# Designing a minibinder against a red algal Rpb7-like protein

The target is an RNA polymerase Rpb7-like N-terminal domain-containing protein from Rhodophyta.

Target sequence: MGFFVVKLVKYLQVHPRFFNASLSDTLKQRLISEVEGQFAGRHGFIVIVQKIEEPIPVGEIDSSTGFAVFPIKYHALVFRPFRGEVLDSIVTRVLPLGFLASAGPLDIFVSHHCLPSDMKYDQQGECWVSINQADKIENKTAVRLKLIGLKVEATKMLATGSMKEDFLGPIASSADYI

Starting binder sequence: MDKRQIRAWVQTVIYMILNFRGLSKKELLDLIDRYGERMEEKYGFNPDRIVARVKKRLERRDR

Backbone model:
Amino acid sequence: MGFFVVKLVKYLQVHPRFFNASLSDTLKQRLISEVEGQFAGRHGFIVIVQKIEEPIPVGEIDSSTGFAVFPIKYHALVFRPFRGEVLDSIVTRVLPLGFLASAGPLDIFVSHHCLPSDMKYDQQGECWVSINQADKIENKTAVRLKLIGLKVEATKMLATGSMKEDFLGPIASSADYI
Amino acid sequence: MDKRQIRAWVQTVIYMILNFRGLSKKELLDLIDRYGERMEEKYGFNPDRIVARVKKRLERRDR
């Protein structure tokens, strides 16, 4: 899976009334709360801040607002999926057109064209079922997918997946071990 | 995300940290601990069993 440590910069604004002996800790806590778990565009999804570079520079006062602006340099572990990657995911919604699944922060659409040809949609059961009834895709099913499309947009990542290869598809779920 | 999804993702991340190259053992252990703590704070998920299992694997690998 595509995990990387990358160097990033975040500009934080702090009102001077918070300038006390704990300013450094305040900045670090705000950095973490604002970036962890967020989409970071071409970098992917920020999983956790690995370290914050010290010393934190002296902030510059923006005369128009009165706030100090601090450029915080930090290293973060990011999840950056890539086309062709095989991911284990959990089905979140089943549709006549296919299904939606999630691999952590990444939402993945699987078109019915990307299912094995022997799967049929069961509208009443809200699932996809193979002809021999050995495999079933329903909400919360664990599935192994290959990413076939990725598009990075300003606020989100659009991903499409496939389970048309023999090693892909429903997996025996141990929710503790994906 | 529901509880099962959270657990699956936390486990995925912690195991990926275990296999991450380019960080020292001390850095990996720190990252595993802090990530577990963050997920406990954010979701109420107790990571202790996963963290303990991964730390054992990390120690065996460093022989």

All structures and binding changes described here are computational predictions, not experimental observations.

## Trial 1: Y35F

Y35F increases predicted affinity and becomes the baseline. In the binder's second helix, Y35 lies against target V47 and I48; phenylalanine keeps the V47 contact. Removing the hydroxyl plausibly suits this nonpolar strand surface. Contacts also shift elsewhere, with binder Q5 gaining a hydrogen bond to target S102 and binder D2 losing its salt bridge to target K140.

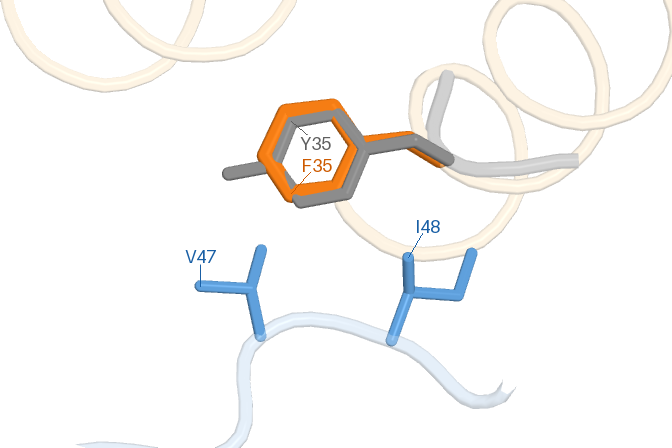
Y35F beside target V47 and I48, with the old side chain gray, the new one orange and target residues blue. Each close-up shows one of several predicted models, with close polar atoms joined by dashes; the description keeps to bonds found in a majority of the models.

## Trial 2: I6V + W9E + M16Q + F20N

With I6V + W9E + M16Q + F20N, predicted affinity decreases sharply, so the baseline stays. W9, in the binder's first helix, spans target F3, V47, F79, G104 and P105, whereas glutamate only grazes G104. Trading a large ring for a charge on this hydrophobic patch is the likeliest cause, though it is not isolated. Binder N20 also exchanges contacts with target F4 and V5 for a hydrogen bond to Q50. Binder Q16 still touches target F3, and position 6 remains outside the interface.

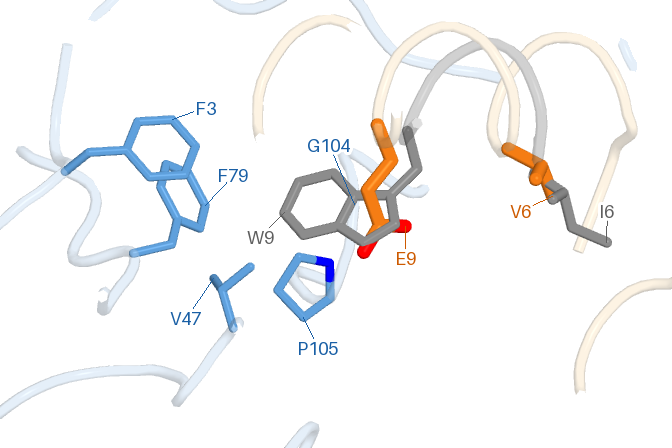
W9E and I6V, shown with target F3, V47, F79, G104 and P105.

## Trial 3: Q11R

Predicted affinity is essentially unchanged by Q11R, which is not kept. Glutamine in the first helix has no lasting partner, while the longer arginine reaches Y177 in the target's C-terminal tail. That contact alone appears to add little.

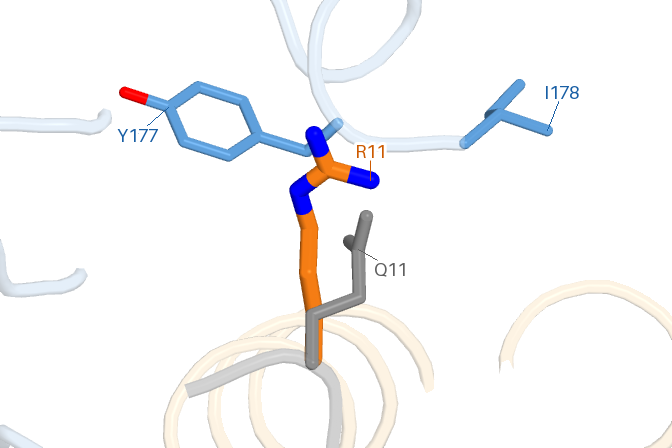
Q11R near target Y177 and I178.

## Trial 4: M1V + R7E + R49A

M1V + R7E + R49A decreases predicted affinity and is dropped. Binder R7 rests against the target's last residue, I178, and glutamate loses that contact. An acid may be unwelcome near a tail carrying D176 and the terminal carboxylate. V1 also gives up a faint contact with target G104, while position 49 has no partner before or after, so the cause remains uncertain.

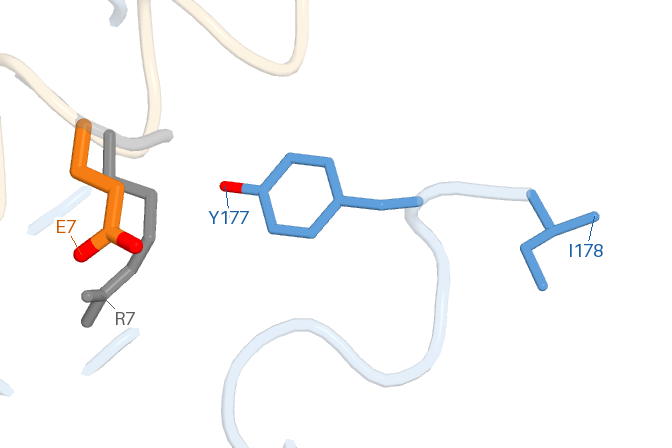
R7E beside target Y177 and I178.

## Trial 5: A8L + L31Q + R38K

A large decrease in predicted affinity follows A8L + L31Q + R38K, and the baseline stands. In the second helix, L31 leans on target Q50, whereas glutamine hydrogen-bonds to the backbone of V49 and Q50. Binder K38 still touches target E36 but lacks arginine's salt bridge, and binder L8 gains contact with target Y177. The new hydrogen bonds may not repay the loss of leucine's nonpolar surface, although the replacements cannot be separated.

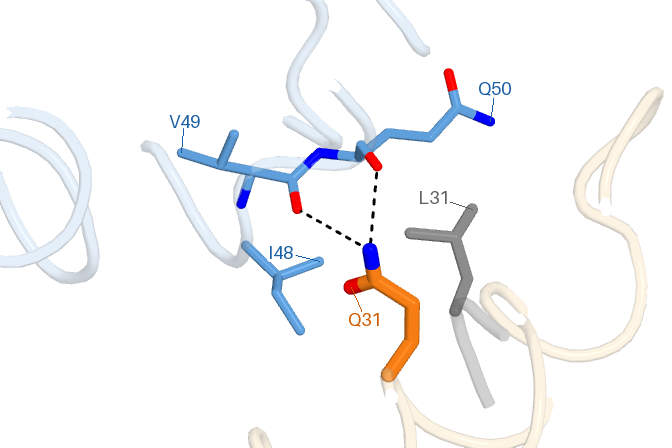
L31Q next to target I48, V49 and Q50.

## Trial 6: R34K

R34K leaves predicted affinity about level and is not adopted. From the second helix, arginine hydrogen-bonds to the backbone of target V49 and Q50. Lysine keeps the Q50 bond and lays its aliphatic chain against I48, apparently an even exchange.

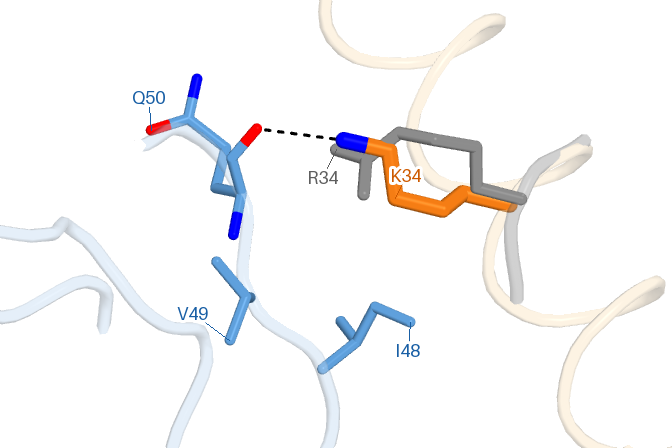
R34K alongside target I48, V49 and Q50.

## Trial 7: R4A + F20L + R34K

Predicted affinity increases with R4A + F20L + R34K, giving a new baseline. A4, in the first helix, gives up arginine's contacts with target I90 and the K140 backbone, while binder A8 now meets I90. In the binder's loop, L20 touches target L77 instead of F4 and V5. Binder K34 contacts target I48 and retains both backbone hydrogen bonds. Since R34K alone was neutral, the gain probably involves the other replacements, perhaps through a closer hydrophobic fit.

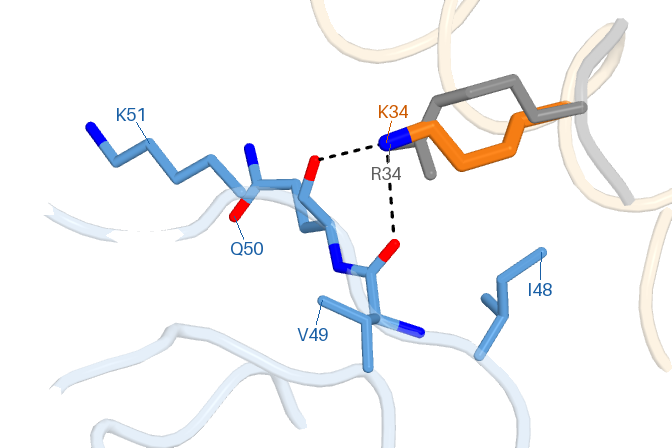
R34K with target I48, V49, Q50 and K51.

## Trial 8: A8N + Q11R + M16A + G22Q

A8N + Q11R + M16A + G22Q increases predicted affinity, and all four are carried forward. Binder N8 keeps the contact with target I90 and adds a hydrogen bond to the D88 backbone. Binder R11 both lies against target Y177 and bonds to its backbone. A16 retains target F3 but releases target M1, and Q22, in the loop, merely brushes target V5. The added hydrogen bonds may help anchor the first helix, but Q11R alone was neutral earlier and no single replacement can take the credit.

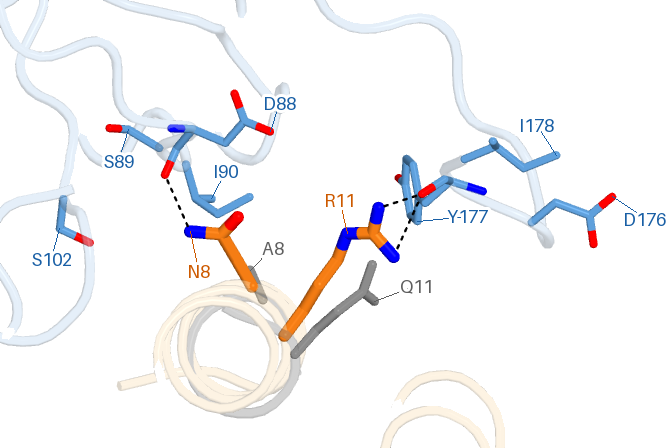
A8N and Q11R with target residues including D88, I90 and Y177.

## Trial 9: R38G

R38G makes no appreciable difference to predicted affinity and is set aside. Glycine removes the second helix's salt bridge to target E36, and binder K34 loses its bond to the target Q50 backbone. The salt bridge seems dispensable, perhaps because water competes for both charges. That makes R38K a less likely explanation for trial 5.

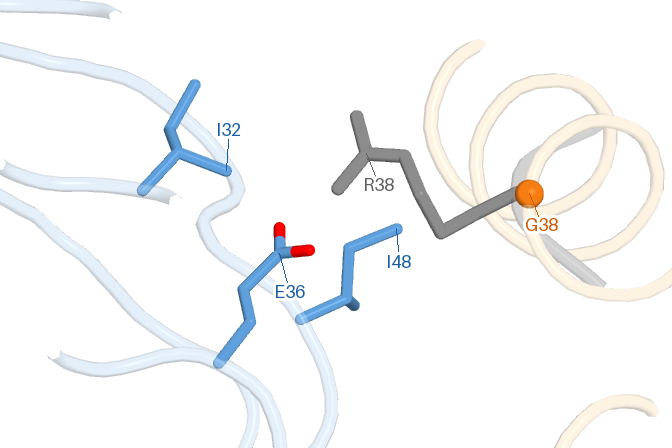
R38G near target I32, E36 and I48.

## Trial 10: Y15F

Predicted affinity holds steady with Y15F, and tyrosine stays. Neither ring at this first-helix position has a persistent target contact, so the hydroxyl probably matters little to the interface.

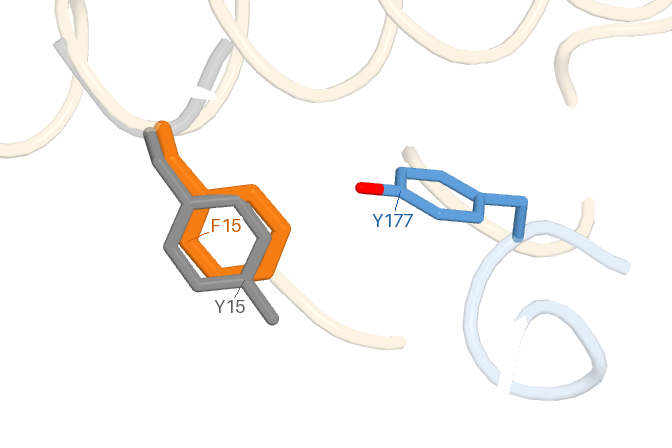
Y15F in the vicinity of target Y177.

## Trial 11: R21K

With R21K, predicted affinity stays about the same, as does the baseline. The replacement preserves the charge at a binder loop position where neither side chain engages the target.

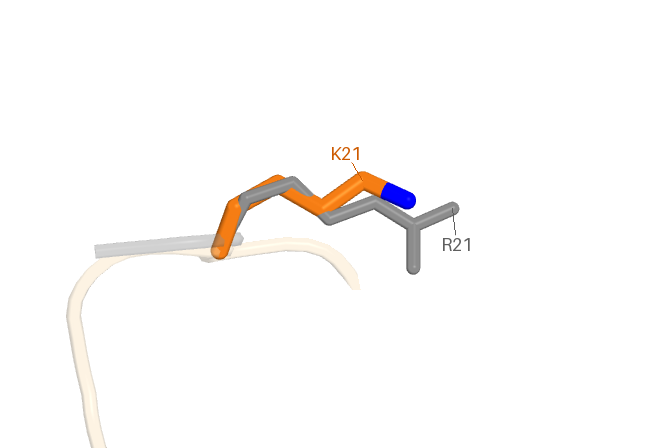
R21K, with no target residue close enough to be drawn.

## Trial 12: W9Q + R49F + R53K

W9Q + R49F + R53K decreases predicted affinity steeply and is discarded. Glutamine abandons tryptophan's hydrophobic patch, leaving only a glancing contact with target G104, and binder Q5 loses its bond to target S102. F49 and K53, in the third helix, both reach target I178 without making up the deficit. Because glutamine is neutral, this suggests that losing the ring could explain trial 2 even without the added charge.

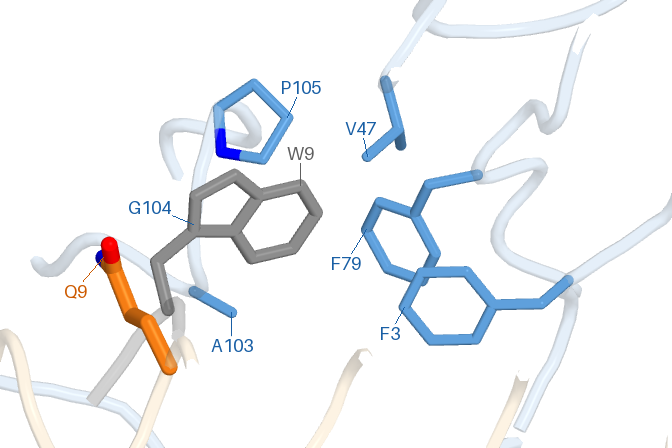
W9Q facing target F3, V47, F79, A103, G104 and P105.

## Trial 13: D2S + N8L + A16E

There is little change in predicted affinity with D2S + N8L + A16E, and none is retained. Binder L8 replaces the backbone hydrogen bond with close contacts along target D88, S89 and I90. Binder E16 touches target M1 and F3, while S2 loses a marginal contact with target K140. Barring offsetting effects, positions 8 and 16 look permissive, which points further toward L31Q as the problem in trial 5.

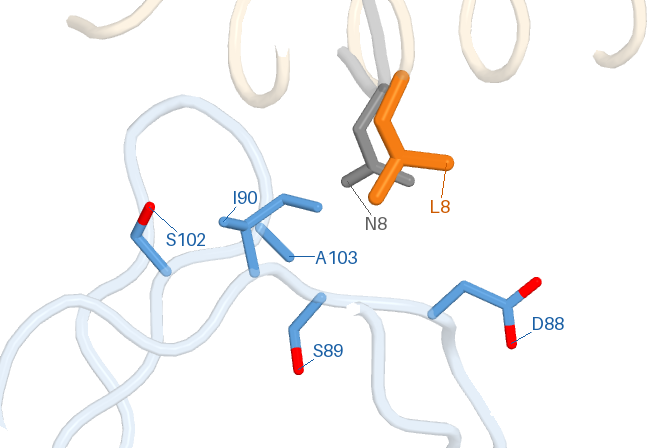
N8L beside target D88, S89, I90, S102 and A103.

## Trial 14: D62H

D62H has no clear effect on predicted affinity and is left out. The position lies at the end of the binder's third helix, where neither residue contacts the target.

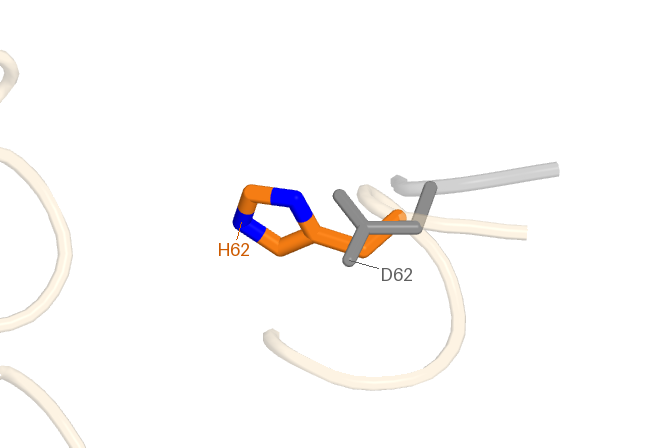
D62H, with no target residue near enough to appear.

## Trial 15: N8R + W9S + R53W

Predicted affinity decreases greatly with N8R + W9S + R53W, so the baseline remains. Serine loses all of W9's contacts. Binder R8 gives up the hydrogen bond to target D88 and the contact with I90, making only fleeting contacts, and binder W53 finds no partner. Other changes may contribute, but this again suggests that the hydrophobic patch needs a large nonpolar group.

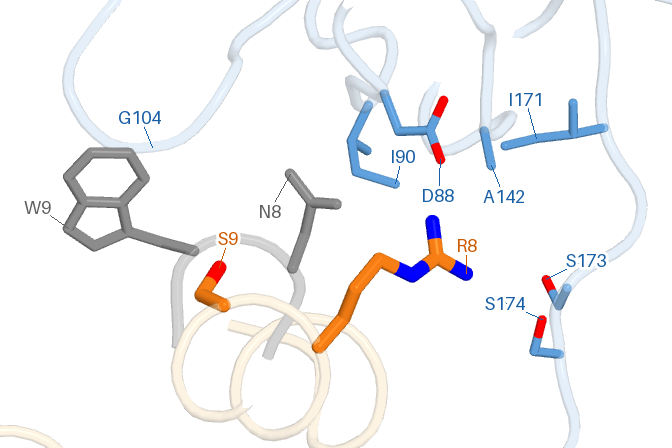
N8R and W9S with target residues including D88, I90 and G104.

## The final design

The best design comes from trial 8 and carries R4A + A8N + Q11R + M16A + F20L + G22Q + R34K + Y35F. Its predicted affinity is far higher than that of the starting binder, and its interface is modelled with confidence.

Final binder sequence: MDKAQIRNWVRTVIYAILNLRQLSKKELLDLIDKFGERMEEKYGFNPDRIVARVKKRLERRDR

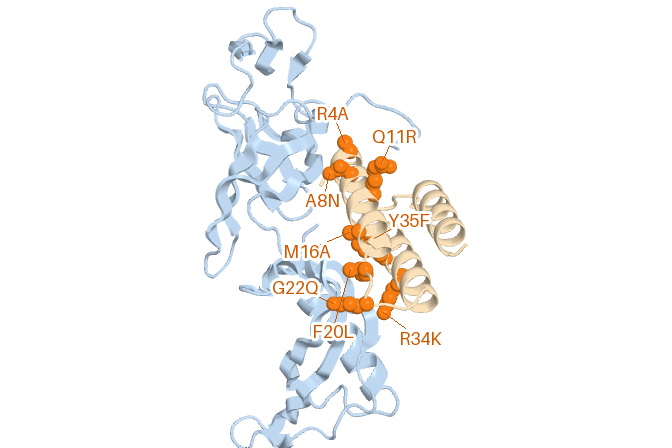
The final complex, with the target pale blue, the binder pale orange and side chains that differ from the start as orange spheres.

## What this target wants

The predictions favor a hydrophobic center, with binder W9 covering target F3, V47, F79 and A103 to P105. Around it, binder V13 meets target F3 and V47, I17 and L20 meet target L77, and F35 meets target V47 and I48. Phenylalanine is preferred to tyrosine at 35, and leucine appears worth keeping at 31.

At the rim, the favored design bonds to target backbone, through binder N8 to D88, R11 to Y177, and K34 to V49 and Q50. These choices look flexible: position 8 accommodates leucine, 34 accepts either basic residue, and the salt bridge at 38 is optional. The tested changes at 15, 21 and 62 offer no predicted gain.

Above all, the predictions argue against a smaller, polar residue at binder position 9. Glutamine at 31 and an acid at 7 also look unfavorable, though each of these warnings rests on combined replacements.